# Swapping side chains on a nanobody against a PemK/MazF toxin

Our target was a PemK/MazF family toxin from a type II toxin-antitoxin system of Fusobacteriales.

Target sequence: MTYDILGVYLVDFKANNIGGEMSGKHYALILSELSKKDYTLLAAPITSKKAGKKYRGGFTIDCTKYQKNPTHKKAFVKIRKMREISKSRIYGDKIYDLDVKDKEQLQKVFQKFFSFLDELDDIQIKAEGTF

Starting nanobody, numbered sequentially along the chain: QVQLVETGGGLVQPGGSLKLSCAASGSISSIFAMGWYRQAPGKQRELVATMLSFGGTRSEDSVKGRFTISRDNAKNTVYLQMNSLKPEDTAVYYCNAIDVSRGFRRYWGQGTQVTVSS

In silico complex, binder last:
């Protein structure tokens, strides 16, 4: 089964059922599906935003752009918590696709993150002979 | 583990073109980004272009408009189309992949030589 990259789906995280509209389930953003034959894919969990809590390593979406009656108006895409998940945890049809503005926010989050990784590689290259 | 195999390097005249390929194999289900770096003699390895799993790209300013990164998802292969090549593009070109499952571990290919000379 093929899933749309940057589509949002309902995912059963069994141990982390936070605010899902269907029993014990949680929304997640699909970030990669490398091949049809793989049984896993890369996804980032989405959580509802609560007043007074700080949210890091991701970006906020306005759920009212995508859903008529969302449980919460704002949600946080937890990019730093992205992980490989089994496709068997994904339920139902695609709920929505990210719009252009949210795709731009996603790209900014990753550019900041990857700039740090590039700097570490430069240090390792200068050390020469380190494996 | 992830294996990366680069092909397509060679000797080319200024103004010419080359297309590099990098095929990924092994445990690739958590690869999030693939791209190209290059290293000229006596210089540090530098970014050329990367492509994120969702299609976002980034390129070094000196290659924008001349180099294009692309991907064939069915083959798990990224390409670097290099046009209008200049002597300063001479370098070993390395494929890079980033695996999220172990703290964004980087994998590198062995490199392919690109030489631009008249």
């Amino acid at each position: 089964m093929t899933y749309d990259i940057l589509g949002v789906y309902l995912v059963d995280f069994k141990a982390n059922n936070i605010g899902g509209e269907m029993s014990g389930k949680h929304y997640a953003l699909i970030l990669s599906e490398l091949s049809k034959k793989d049984y896993t894919l890369l996804a980032a969990p989405i959580t509802s935003k609560k007043a007074g809590k700080k949210y890091r390593g991701g970006f906020t979406i306005d759920c009212t752009k995508y859903q008529k009656n969302p449980t919460h108006k704002k949600a946080f895409v937890k990019i730093r918590k992205m992980r490989e998940i089994s496709k068997s945890r994904i339920y139902g049809d695609k709920i929505y696709d990210l719009d252009v503005k949210d795709k731009e926010q996603l790209q900014k989050v990753f550019q900041k993150f990857f700039s740090f990784l590039d700097e570490l590689d430069d240090i390792q290259i200068k050390a020469e002979g380190t494996f | 583990q992830v294996q990366l195999v680069e092909t397509g390097g060679g000797l080319v005249q200024p103004g010419g073109s080359l297309k590099l390929s990098c095929a990924a194999s092994g445990s690739i289900s958590s690869i999030f980004a693939m791209g190209w770096y290059r290293q000229a003699p006596g210089k540090q390895r530098e970014l050329v272009a990367t492509m994120l799993s969702f299609g976002g790209t980034r390129s070094e300013d000196s290659v924008k408009g001349r180099f294009t990164i692309s991907r064939d998802n069915a083959k798990n292969t990224v390409y670097l189309q290099m046009n209008s090549l200049k002597p300063e593009d001479t370098a070993v070109y390395y494929c890079n992949a980033i695996d999220v499952s172990r703290g964004f571990r980087r994998y590198w290919g062995q490199g392919t030589q690109v030489t631009v000379s008249s």

Every structure and outcome here was computed, and none was measured.

## 1. I31Q

We began in the binder's CDR1 with I31Q, which ranked worse than the starting design. Neither version settled into a reliable pose, so contacts could not tell us why. The start remained the incumbent, our best design so far.

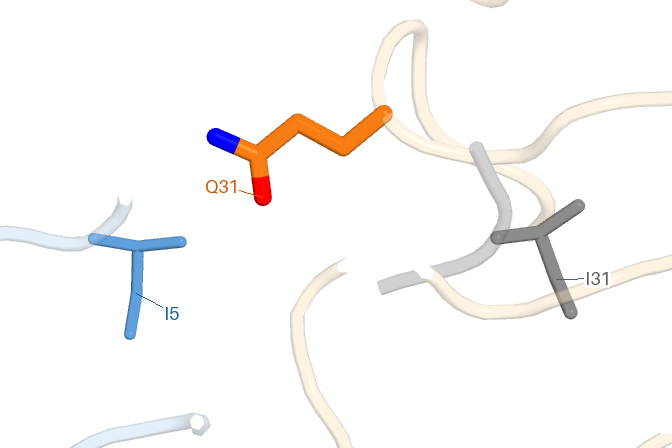
I31Q near target I5, with the old binder laid onto the new pose, the old side chain gray, the new one orange and the target residue blue. Each close-up shows one of several predicted models, with close polar atoms joined by dashes; some don't hold up in repeat predictions, and the text doesn't count them.

## 2. I28T+R58N

With I28T+R58N, the modelled interface improved, and this pair became the incumbent. A credible pose emerged, in which N58 in CDR2 rested against the target's helical Q111, while T28 in CDR1 made no lasting contact. Because the swaps came together, neither could take the credit alone.

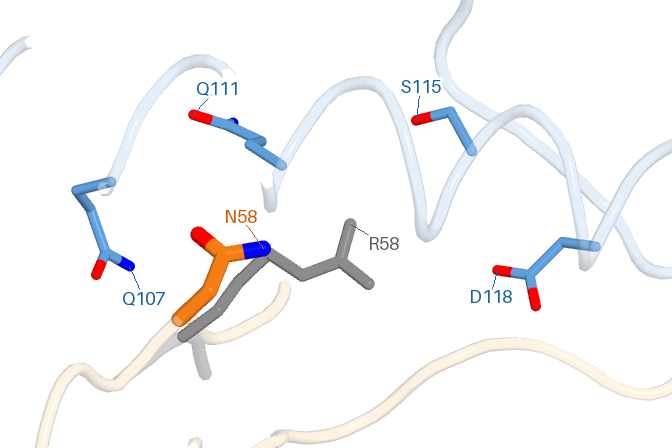
R58N with target Q107, Q111, S115 and D118.

## 3. A33L

A33L, in CDR1, was a far poorer predicted binder. The alanine had nestled against target F114, and with leucine the pose became uncertain. Probably there was room beside that ring for a methyl group and little more.

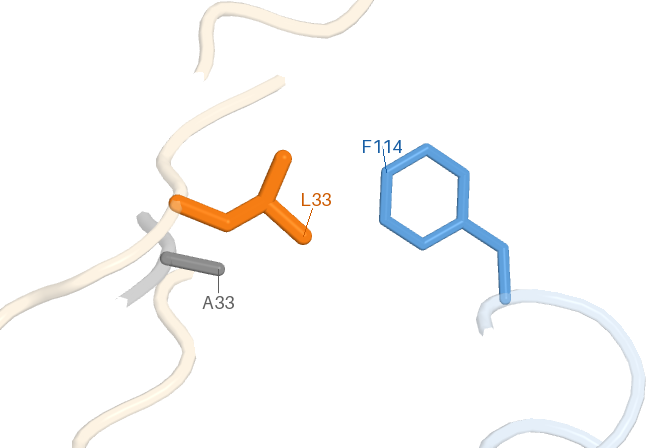
A33L beside target F114.

## 4. R106K

Over in CDR3, R106K was predicted to bind more weakly. Lysine kept arginine's salt bridges to target D118 and D121, but the pose shifted. The binder's loops gained contacts with target M82, E84 and L117, while its framework lost those with D122, I123 and Q124. Charge alone apparently did not replace arginine's reach and shape.

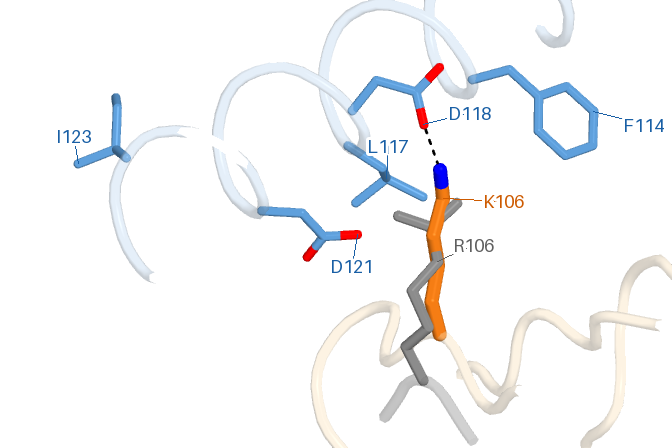
R106K with target L117, D118, D121 and I123.

## 5. L52Y

The CDR2 swap L52Y ranked better and was carried forward. Leucine had lain against target F110 and F114; tyrosine kept both and also reached Q107. A ring with a polar tip plausibly suited this partly aromatic, partly polar helix face. Elsewhere, binder S29 gained hydrogen bonds to target T40 and E84, and binder S30 met E84, although framework Q44 lost its bond to target D122.

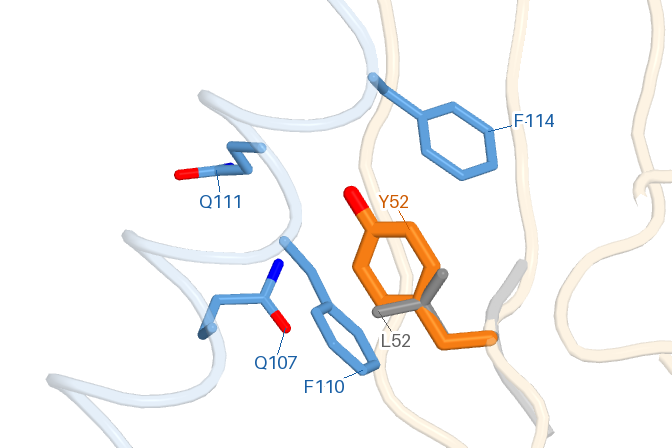
L52Y with target Q107, F110, Q111 and F114.

## 6. F54Y+I98L

Under F54Y+I98L, the modelled interface deteriorated sharply. In CDR2, F54 had sat among target L6, L106 and F110, its backbone hydrogen-bonded to that of target L31. In CDR3, I98 had leaned on target F114 and L117. No dependable pose survived. A buried hydroxyl or the altered branching could have been responsible, and this trial did not separate them.

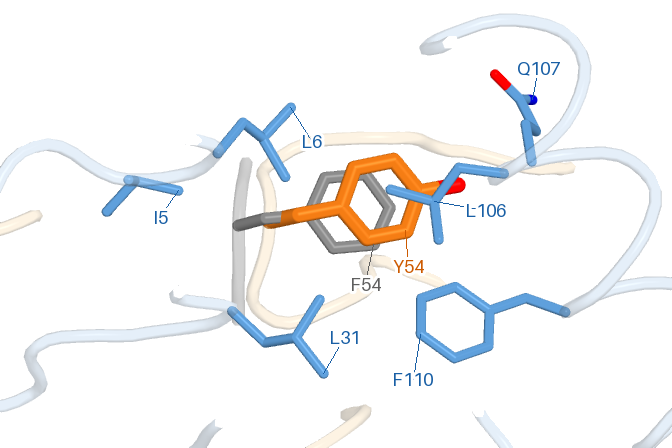
F54Y with target L6, L31, L106 and F110.

## 7. G56Q+F104V

G56Q+F104V was inferior by the score. In CDR2, glycine had grazed target Q107, and glutamine added only glancing contacts with L6 and K103. In CDR3, valine kept target F113 but traded M82 for L117. Binder E60 gained a salt bridge to target K126, while binder S29, F32 and I98 lost contacts. Removing the ring may have hurt, but neither swap was isolated.

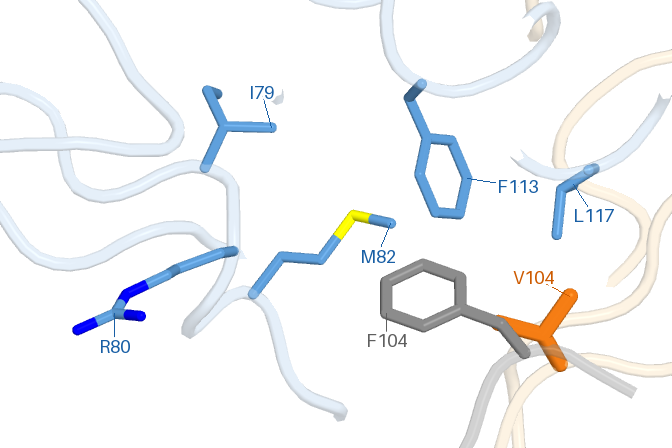
F104V with target R80, M82, F113 and L117.

## 8. S30H

Back in CDR1, S30H gave a poorer predicted binder. Histidine stayed against target E84, as serine had, and even added a hydrogen bond to it. The neighbours, however, seemed to pay for the bulk: binder S29 lost its bonds to target T40 and E84, and binder F32 left target M82.

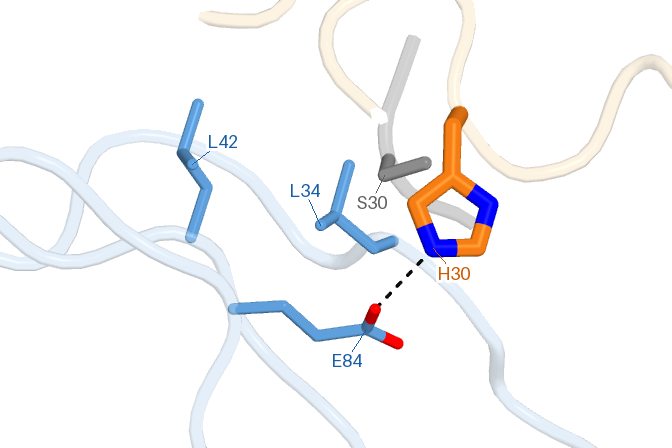
S30H with target L34, L42 and E84.

## 9. T57L

T57L, in CDR2, ranked worse. Its backbone hydrogen bond to target Q107 persisted, so the local contact did not explain the result. Farther away, binder F32 exchanged target F113 for L42, and binder S29 and T50 lost touch with target T40 and F114, respectively.

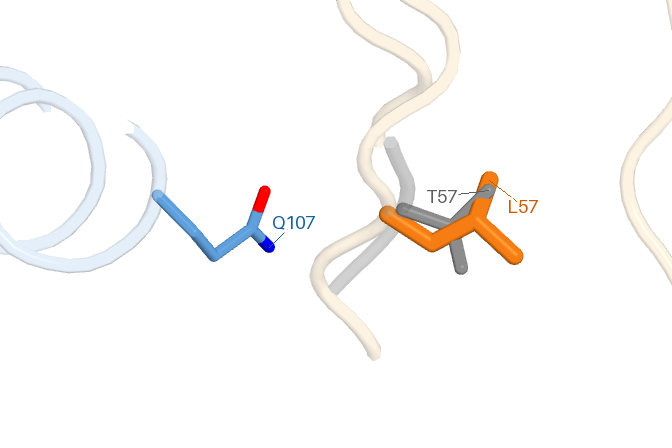
T57L beside target Q107.

## 10. F54M

With F54M, the nanobody was predicted to bind far more weakly. Phenylalanine had occupied the hydrophobic patch formed by target L6, L106 and F110, whereas the methionine variant could not be placed reliably. Methionine is greasy too, which suggested that the site needed the flat, rigid ring.

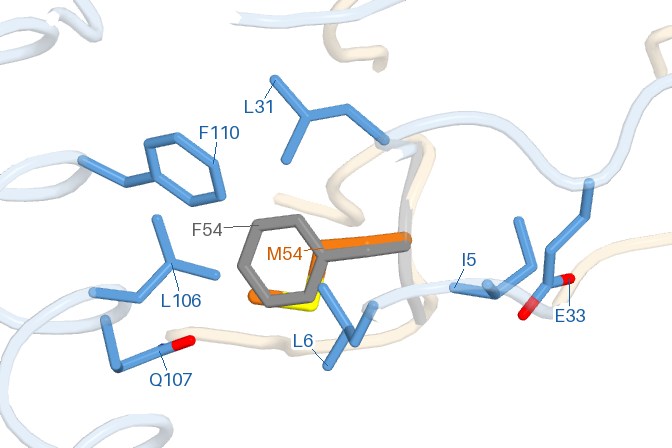
F54M with target L6, L31, L106 and F110.

## 11. S30R

S30R ranked far worse. You might have expected a salt bridge, since serine had sat against the target's acidic E84, but no convincing pose formed. Taken with the histidine result, this suggested that small size mattered more here than complementary charge.

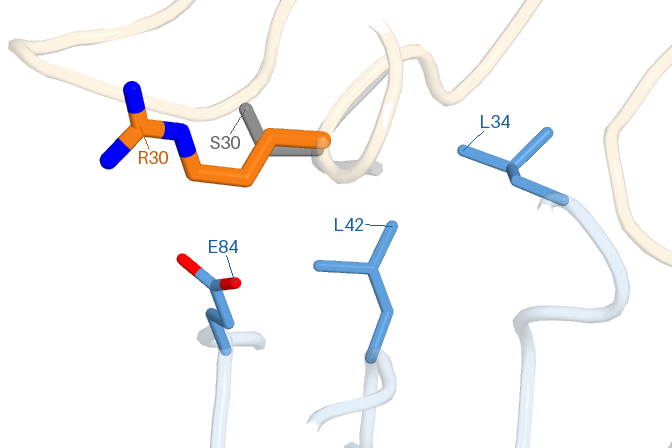
S30R with target L34, L42 and E84.

## 12. A33S+S101R

The pair A33S+S101R was greatly inferior by the score. Binder A33 had pressed against target F114, and S101 in CDR3 had just brushed target E84; afterwards the pose was unresolved. A hydroxyl beside the ring or a bulky arginine near E84 might each have done the damage.

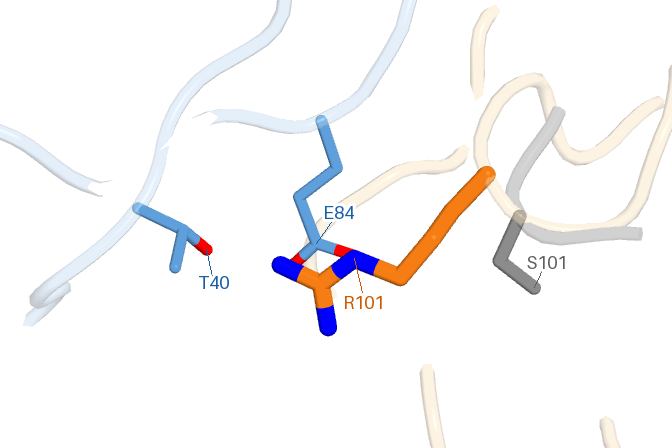
S101R near target T40 and E84, with the variant laid onto the earlier design's pose.

## 13. S53P

The modelled interface deteriorated severely with S53P. This CDR2 serine had hydrogen-bonded to the backbone of target L31 and lain against S32, and proline left no trustworthy pose. Its ring restricts the backbone and may have distorted the loop right beside binder F54.

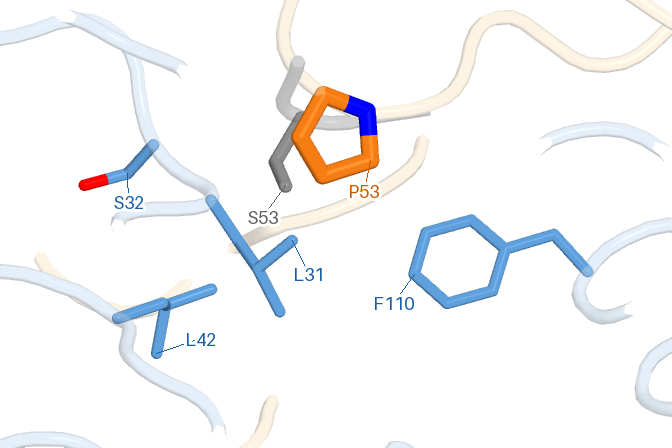
S53P near target L31, S32, L42 and F110, with the variant laid onto the earlier design's pose.

## 14. R106Y

R106Y made a much poorer predicted binder. Tyrosine found target L117 but gave up the salt bridges to D118 and D121, and binder S29, F32 and A33 also lost contacts. This acidic stretch of helix appeared to favor a positive partner.

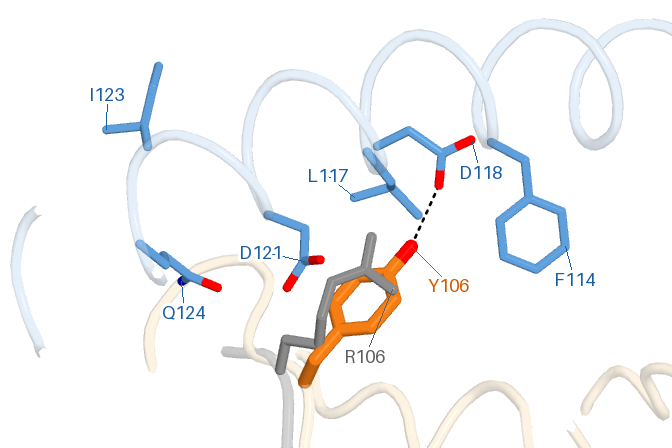
R106Y with target L117, D118 and D121.

## 15. I31V

I31V ranked about level with the incumbent and was not kept. Isoleucine had only skimmed target L42, and valine skimmed L34 and L42. With so little contact, trimming a carbon probably mattered little.

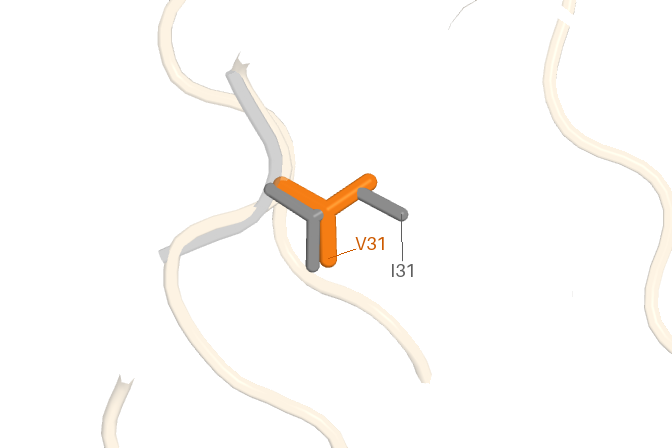
I31V, with no target residue close enough to be drawn.

## 16. S53A

S53A was predicted to bind more tightly and became the incumbent. Alanine surrendered serine's hydrogen bond to target L31, making only light contact with L31, S32 and L42, and binder N58 lost a hydrogen bond to target Q111. Those losses did not explain the gain. They did suggest that proline's problem had been something other than the missing hydroxyl.

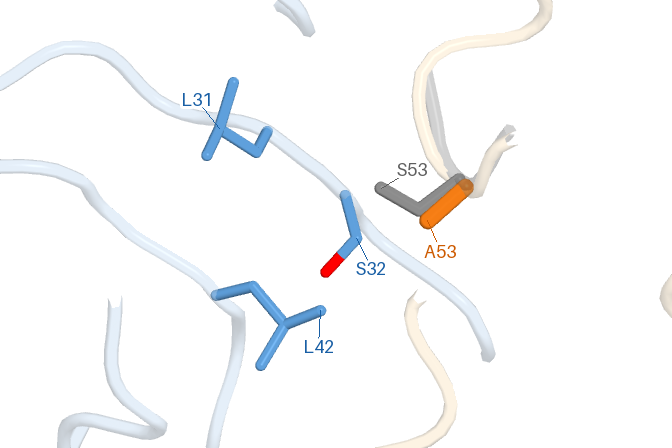
S53A with target L31, S32 and L42.

## 17. F32A

F32A, in CDR1, was a far better predicted binder and took over as incumbent. Phenylalanine had contacted target M82, F110 and F113; alanine retained only M82, and binder T50 lost target F114. Why would less contact help? Perhaps the ring had crowded the interface or strained its loop, though the contacts alone could not say.

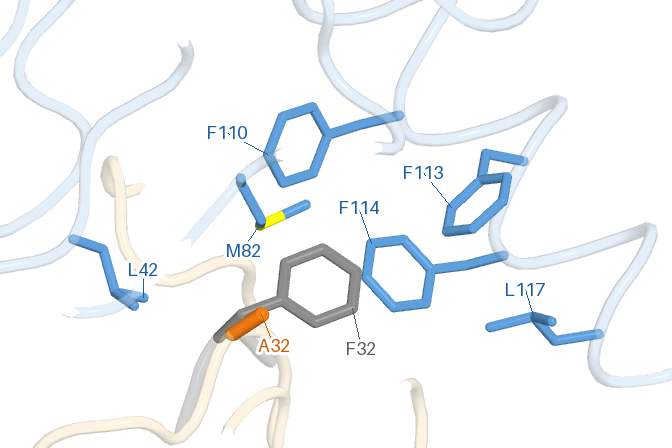
F32A with target M82, F110, F113 and F114.

## 18. F104L

F104L left predicted binding essentially unchanged, so the incumbent stayed. Leucine held on to target F113 and L117 while letting go of R80 and M82. That hinted that hydrophobic contact with the helix was the more useful part of this CDR3 residue's job.

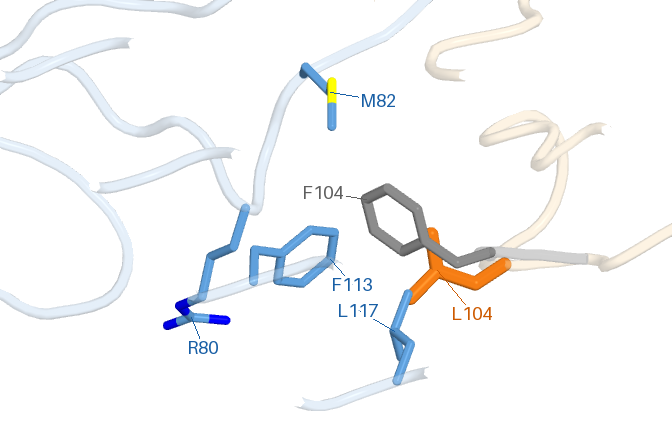
F104L with target R80, M82, F113 and L117.

## What this target wanted from a binder

The best design carried I28T+F32A+L52Y+S53A+R58N. It ranked far better than the start and had a confidently modelled interface.

Final nanobody: QVQLVETGGGLVQPGGSLKLSCAASGSTSSIAAMGWYRQAPGKQRELVATMYAFGGTNSEDSVKGRFTISRDNAKNTVYLQMNSLKPEDTAVYYCNAIDVSRGFRRYWGQGTQVTVSS

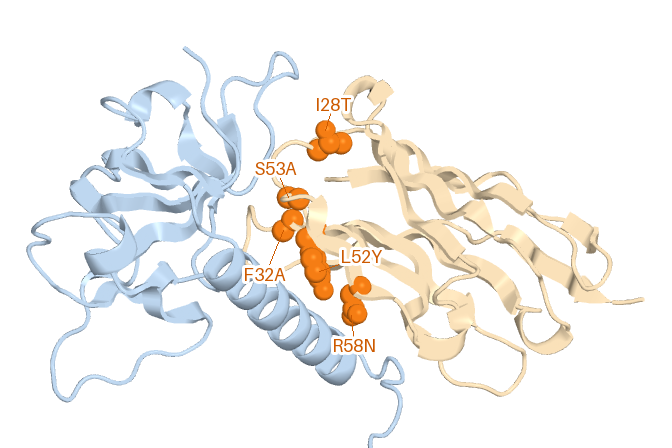
The whole final complex, with the target pale blue, the binder pale orange and side chains that differ from the start as orange spheres.

The predictions favored hydrophobic cover for the target's helical F110, F113, F114 and L117. On the binder, that meant tyrosine at 52, isoleucine at 98 and phenylalanine or leucine at 104, with phenylalanine at 54 reaching target L6, L31 and L106. Beside this patch, they favored arginine at binder position 106, facing target D118 and D121.

Hydrogen bonds completed the modelled site, from binder S29 to target E84, from framework Y37 to target D118, and from the backbones of binder F54 and T57 to target L31 and Q107. Binder N58 and V100 rested on target Q111 and M82.

Around these contacts, the predictions favored small binder residues: serine at 30 and alanine at 32, 33 and 53. They disfavored bulk at 30, 32 and 33, proline at 53, methionine at 54, leucine at 57, and lysine or tyrosine at 106. An extra contact was no guarantee of a better predicted binder, and sometimes a smaller side chain served best.